# Mutating a minibinder against Crl

The starting design is a 63-residue minibinder that rests two helices and their connecting loop against Crl, a sigma factor-binding protein from Enterobacterales.

Target sequence: MGLKSRLIKRFASLGPYLREDQCGDNRFFFDCLAVCVSIKPAPETREFWGWWLELDAQEQTLFYSYRFGLFDKAGNWLDEPIKEPEVQTKVRTTQQDFHIRLKNLVQELEPPFSLSERP

Starting binder sequence: QNLSEKTIMEVYRELASKNKKFSKLKPKKLPIIVDTMFELEEKGGTEKQAKEVWKKLEKKYLN

Computed backbone of the complex, before any changes:
Amino acid sequence: MGLKSRLIKRFASLGPYLREDQCGDNRFFFDCLAVCVSIKPAPETREFWGWWLELDAQEQTLFYSYRFGLFDKAGNWLDEPIKEPEVQTKVRTTQQDFHIRLKNLVQELEPPFSLSERP
Amino acid sequence: QNLSEKTIMEVYRELASKNKKFSKLKPKKLPIIVDTMFELEEKGGTEKQAKEVWKKLEKKYLN
Repeated sequence: MGLKSRLIKRFASLGPYLREDQCGDNRFFFDCLAVCVSIKPAPETREFWGWWLELDAQEQTLFYSYRFGLFDKAGNWLDEPIKEPEVQTKVRTTQQDFHIRLKNLVQELEPPFSLSERP
Repeated sequence: QNLSEKTIMEVYRELASKNKKFSKLKPKKLPIIVDTMFELEEKGGTEKQAKEVWKKLEKKYLN
């Protein structure tokens, strides 16, 4: 198993958030459909508030960039601001829980990676 | 006495994390799985029901 394959396997263990088909050689994509906007519309038209994360590996550092917004009915992430406080809290809670697990994991990698916010 | 029970979404996240194929799930299928679990939670479903629903979703989408 190569180094890239090892990272994907470890990242997949952090929760149901890794999307392998959107990962590349040194780039990893995660997302979380954290809160359904409304269950009243038909299932195929439902949308979700949540977050997505891009990790970029360079040398022994993983650079992260979280974004928050709307997963629309076409399957695209949009930078729509989350305005409702209870939704903001639920979305942020899932992201913060994930980030703690990510931090702990990268410190345990061999060789270990530093984790840094993307400039 | 009143220990927190896991929500349906917490049960789902734990079960999905244990499936090694979940990260290979096609993007179009993710909303279907997540939405199914949200519907169960809205109906007041139990952890047992979440596990049963998960087994069906797993068989259908992650085999």

The binder's first helix lies against target G15 and P16, and the loop that follows meets target P16, L18 and E20. The second helix covers a largely nonpolar surface that includes target L33, F48 and F71, while binder D35 and E39 form salt bridges with target R46.

All structures and binding effects here are model predictions, not experimental findings. Each round mutates the baseline, meaning the best design so far, and is compared with it.

## Round 1: S23K and F38V

Per the model, S23K with F38V probably impairs recognition of the target severely. In the baseline, binder S23 touches target L18 and hydrogen bonds with E20, while binder F38 lies against target A34, V35, C36 and F48. The variant cannot be placed with confidence. Lysine may crowd the loop, or valine may be too short to replace the ring, but the pairing hides which matters.

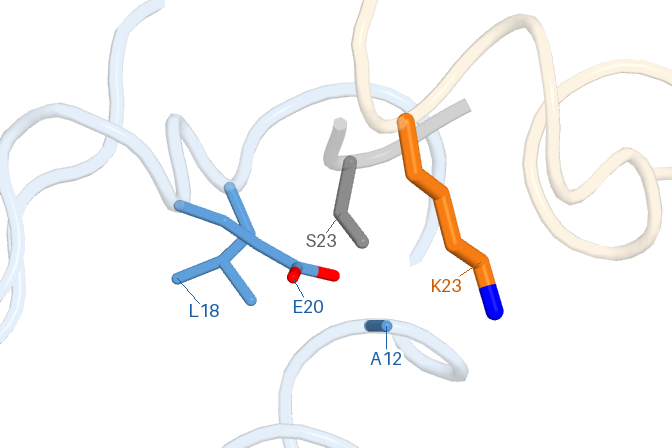
S23K is shown near target A12, L18 and E20, with the old side chain gray, the new one orange and target residues blue. Here and below, any dashes link polar atoms that lie close in one sampled model; only those that persist from model to model count as bonds in the text.

## Round 2: S23F and K24F

For S23F with K24F, the model expects binding to fall sharply. Both original loop residues contact target E20, and no reliable arrangement emerges once they are replaced. Bulky nonpolar rings are plausibly poor partners for a glutamate, offering neither a hydroxyl nor a positive charge.

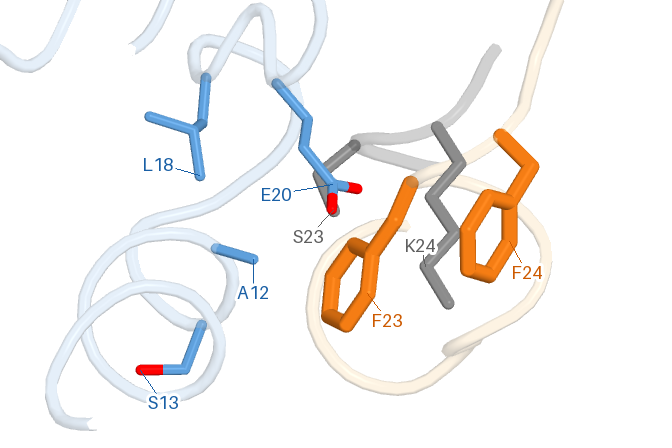
S23F and K24F are shown with target A12, S13, L18 and E20.

## Round 3: A16Y

The A16Y variant is predicted to bind far less strongly. Binder A16 sits in the first helix against target P16. The variant's placement is uncertain, but a reasonable inference is that a space suited to a methyl group cannot take a tyrosine ring.

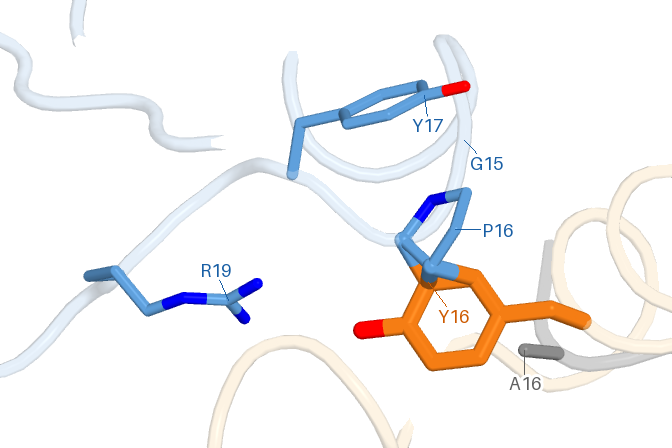
A16Y is shown with target G15, P16, Y17 and R19.

## Round 4: F38E and E42L

Per the model, F38E with E42L probably does great harm to recognition of the target. In the second helix, a charge replaces the ring that meets target V35 and F48, and leucine replaces the glutamate beside target I39. No dependable complex results. Burying a carboxylate could be costly, although this round does not separate the mutations.

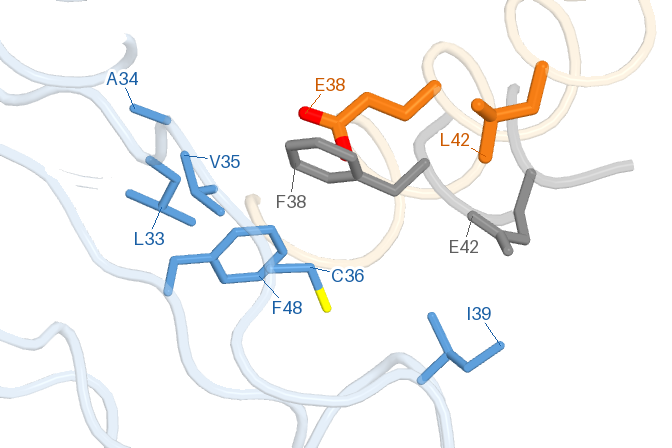
F38E and E42L are shown with target L33 through C36, I39 and F48.

## Round 5: K24I

For K24I, the model expects binding to fall steeply. Binder K24 lies against target E20, and this mutation alone leaves the binding mode unresolved. The loop position may need a flexible, positive side chain near that acid, whereas isoleucine is uncharged and branches close to the backbone.

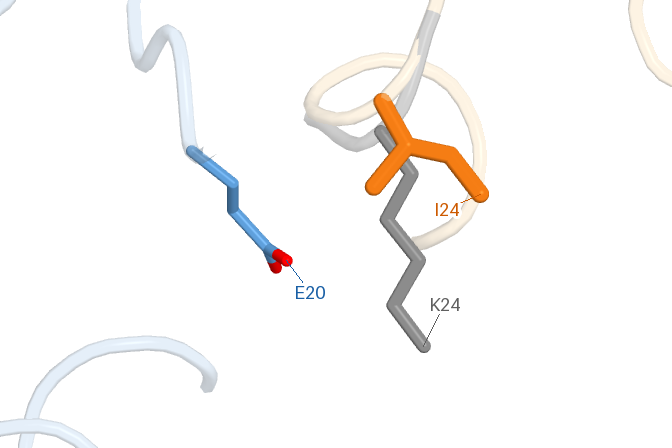
K24I is shown with target E20.

## Round 6: F22L and K24R

The variant carrying F22L and K24R is predicted to bind less strongly. Binder L22 keeps the phenylalanine's contact with target P16, and binder R24 stays against target E20 and adds a salt bridge. Elsewhere, binder P27 loses target D21. A new salt bridge thus does not guarantee a better design, though either mutation could be responsible. The starting design remains the baseline.

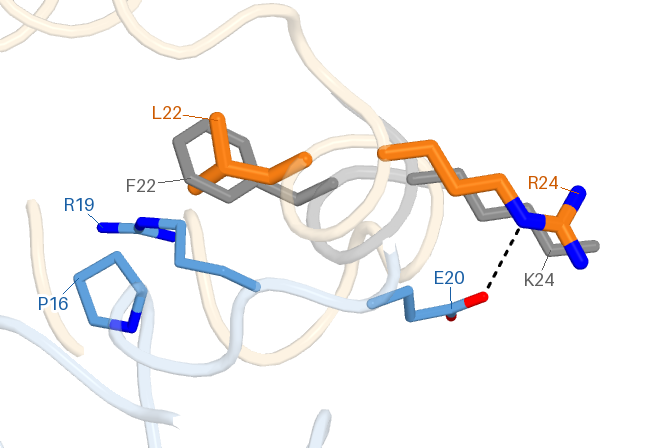
F22L and K24R are shown with target P16, R19 and E20.

## Round 7: M37F

Per the model, M37F probably enhances recognition of the target greatly. Neither methionine nor phenylalanine at this second-helix position makes a persistent target contact, so direct contacts do not explain the gain. The ring may improve packing within the binder and steady the helix that carries F38. M37F is carried forward into the new baseline.

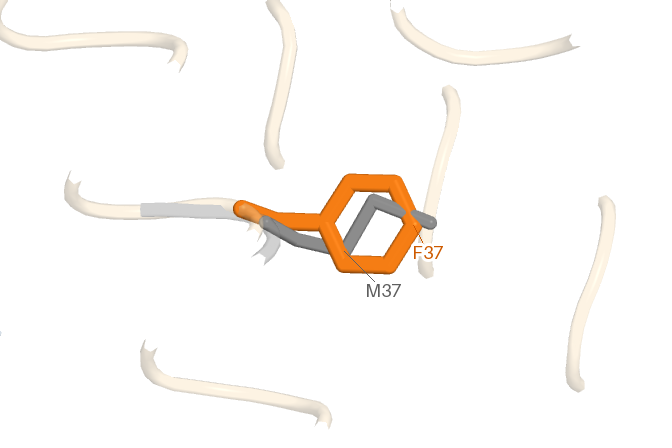
M37F is shown, with no target residue close enough to be drawn.

## Round 8: P31R

For P31R, the model expects binding to fall substantially. Binder P31 lies early in the second helix, facing the patch formed by target L33, F48 and F71. With arginine there, the model finds no convincing fit. A long, charged side chain probably suits this nonpolar patch less well than a compact proline.

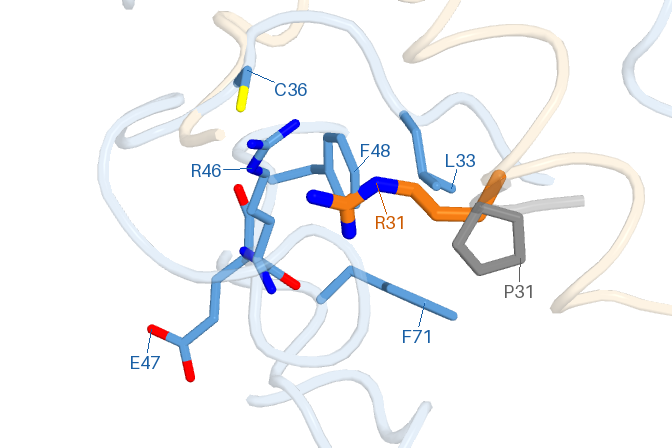
P31R is shown laid onto the earlier design's pose, near target L33, R46, F48 and F71.

## Round 9: E39Y

The E39Y variant is expected to bind much less strongly. Binder E39 rests against target R46 and forms a salt bridge with it, whereas tyrosine makes no lasting target contact. Binder L30 gains contact with target L33, but binder R13 loses the hydrogen bond it makes in the current baseline to the backbone of target A34. The missing charge pair is the most direct explanation.

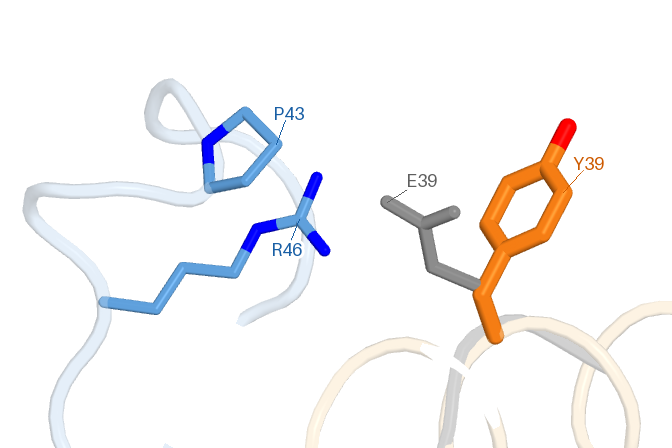
E39Y is shown with target P43 and R46.

## Round 10: E42M

Per the model, E42M probably impairs recognition of the target severely. Binder E42 touches target I39, and methionine fails to hold that contact despite being nonpolar. Binder P27 also leaves target D21. New contacts from binder L30 to target L33 and from binder V34 to target F48 apparently do not compensate.

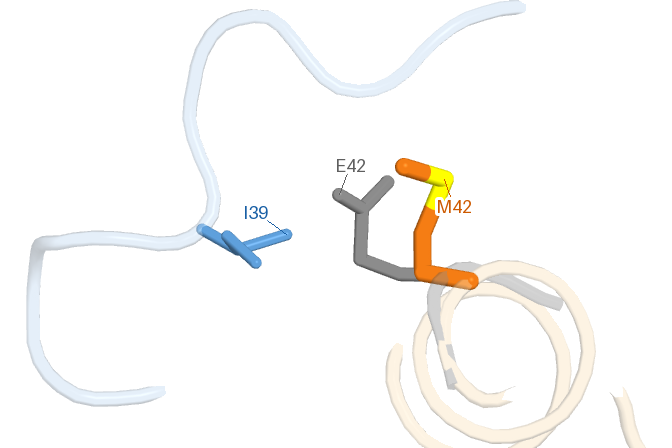
E42M is shown with target I39.

## Round 11: F38I

For F38I, the model expects a large fall in binding. Isoleucine still reaches target F48 but gives up A34, V35 and C36. Binder R13 loses its bond to target A34, and binder E42 leaves target I39, while binder Y12, L30 and I32 gain target P16, L33 and P43, respectively. The smaller, branched side chain seems unable to span the surface that the ring covers.

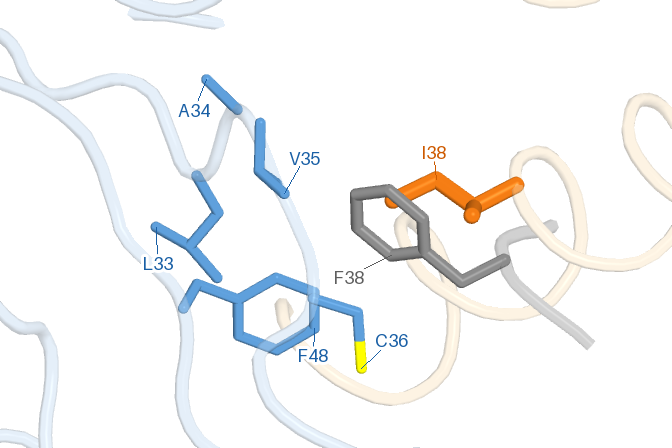
F38I is shown with target L33, A34, V35, C36 and F48.

## Round 12: R13M and S23N

The variant carrying R13M and S23N is predicted to bind far less strongly. In the baseline, binder R13 touches target P16 and bonds to the A34 backbone, while binder S23 fits against target L18 and E20. The variant's position is too uncertain to assign contacts. Methionine cannot donate arginine's hydrogen bond and asparagine needs more room than serine, so either may contribute.

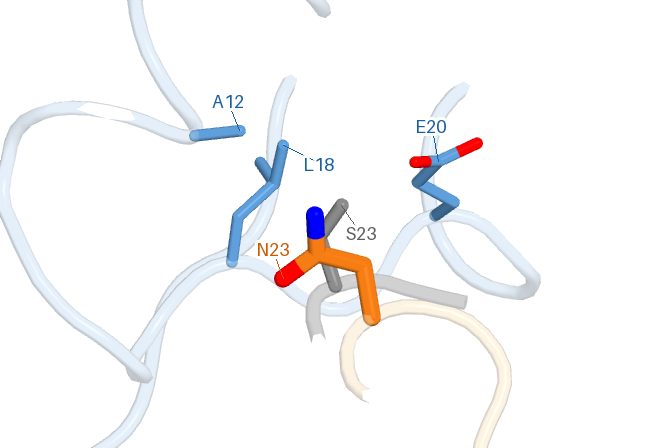
S23N is shown with target A12, L18 and E20.

## Round 13: E42L

Per the model, E42L alone probably impairs recognition of the target. Leucine preserves the contact with target I39, which may be why the setback is milder than with methionine. Binder L30 gains target L33, but binder R13 and F38 both lose target A34, and binder P27 loses target D21. Matching a nonpolar neighbor locally appears to come at a cost to the wider fit.

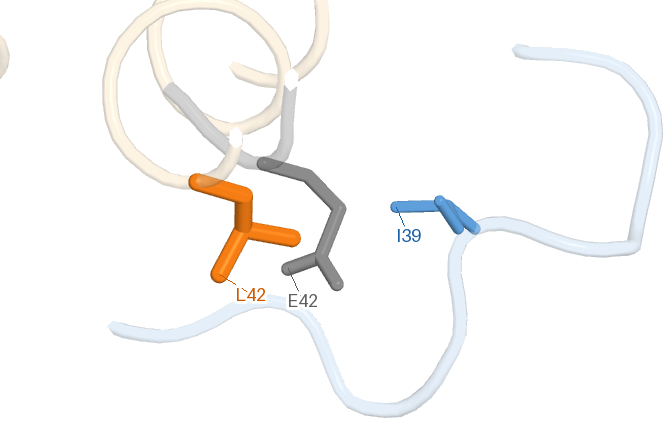
E42L is shown with target I39.

## Round 14: T36I and F38H

For T36I with F38H, the model expects binding to drop sharply. Binder T36 has no regular target contact, whereas F38 covers target A34 through C36 and F48. The variant yields no trustworthy placement. The smaller, more polar histidine ring is a plausible cause, but an effect of T36I on the helix cannot be excluded.

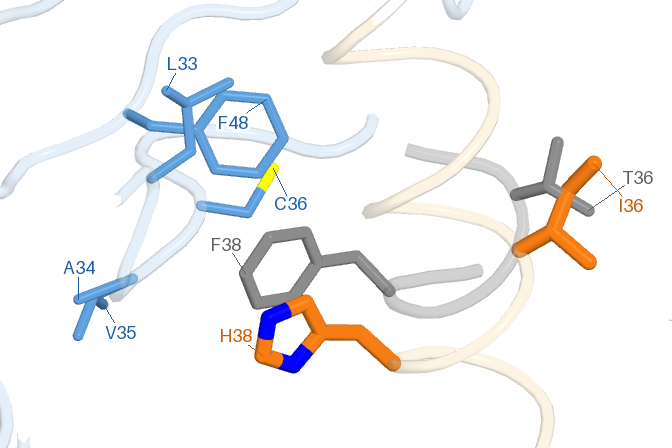
F38H and T36I are shown with target L33, A34, V35, C36 and F48.

## Round 15: R13K and F38D

The variant carrying R13K and F38D is expected to bind less strongly. Binder K13 keeps target P16 but lacks arginine's bond to the A34 backbone, and binder D38 only grazes target F48. Binder P27 and E42 lose their target contacts, while binder Y12, S17 and K28 pick up target P16, S13 and A74, respectively. The contacts do not make clear why this pair costs less than the more conservative F38I.

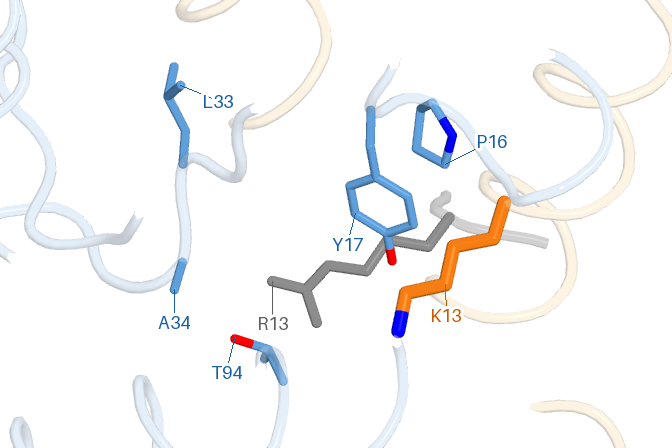
R13K is shown with target P16, Y17, L33, A34 and T94.

## Round 16: F38L

Per the model, F38L probably weakens recognition of the target greatly. Like isoleucine, leucine retains only target F48. The bond from binder R13 to target A34 disappears, as do the contacts of binder P27 and E42. Binder Y12 gains target P16, and binder R13 now lies against target R101, where like charges may repel. Nonpolar character alone seems insufficient to replace the ring.

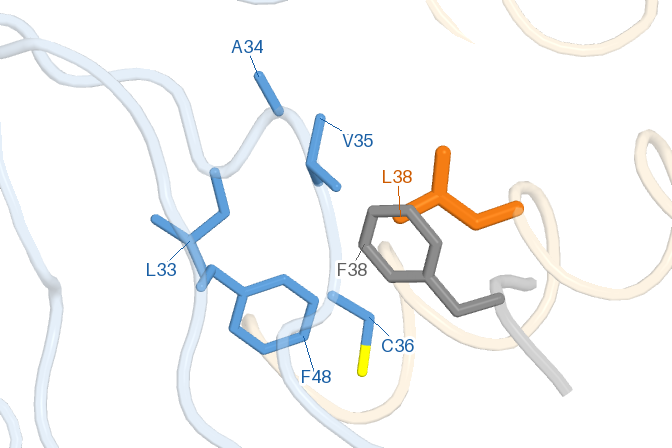
F38L is shown with target L33, A34, V35, C36 and F48.

## Round 17: V11I and S17Q

For V11I with S17Q, the model expects binding to rise. Both lie in the first helix, where position 11 has no sustained target contact before or after. Binder Q17 keeps serine's contact with target G15 and adds hydrogen bonds to target R101 and the backbone of target S13. Glutamine's longer reach and amide group offer a likely explanation, although its effect is not isolated from V11I. Both mutations are carried forward.

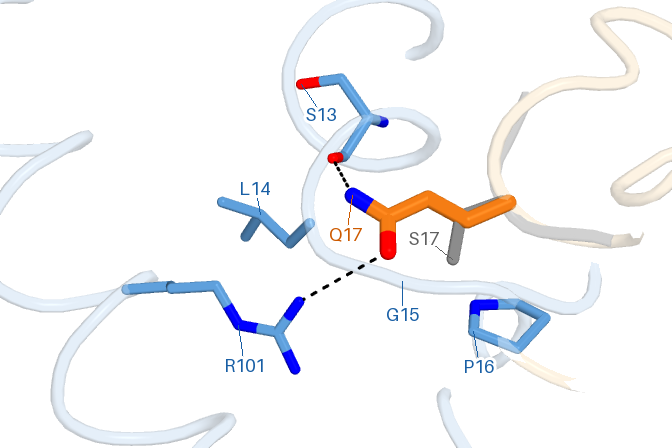
S17Q is shown with target S13, L14, G15, P16 and R101.

## The resulting design

The best design overall combines V11I, S17Q and M37F. It has a confidently modelled interface and is predicted to bind far better than the start.

Final binder sequence: QNLSEKTIMEIYRELAQKNKKFSKLKPKKLPIIVDTFFELEEKGGTEKQAKEVWKKLEKKYLN

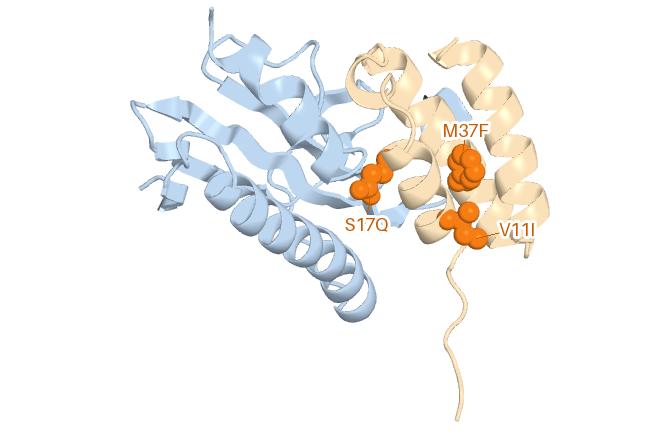
The whole final complex is shown with the target pale blue, the binder pale orange and the side chains changed by V11I, S17Q and M37F as orange spheres.

## What Crl asks of a binder

On the binder's second helix, the predictions favor phenylalanine at 38, spread across target A34, V35, C36 and F48. Every variant that replaces it fares worse. They also favor a compact proline at 31 beside target F71, an acid at 39 that joins binder D35 in pairing with target R46, and glutamate over methionine or leucine at 42 beside target I39.

In the binder's first helix and loop, the preferred design has a small residue at 16 against target P16, arginine at 13 reaching the backbone of target A34, and serine and lysine at 23 and 24 against target E20. Glutamine at 17 adds hydrogen bonds to target S13 and R101. The evidence for binder positions 13, 17 and 23 comes only from paired mutations and is less certain.

The predictions argue against adding bulk at binder positions 16 and 31, removing the charges that face target E20 and R46, or exchanging the ring at binder position 38 for an aliphatic side chain. They also reward attention to residues outside the contact surface, since the largest computed gain comes from phenylalanine at binder position 37.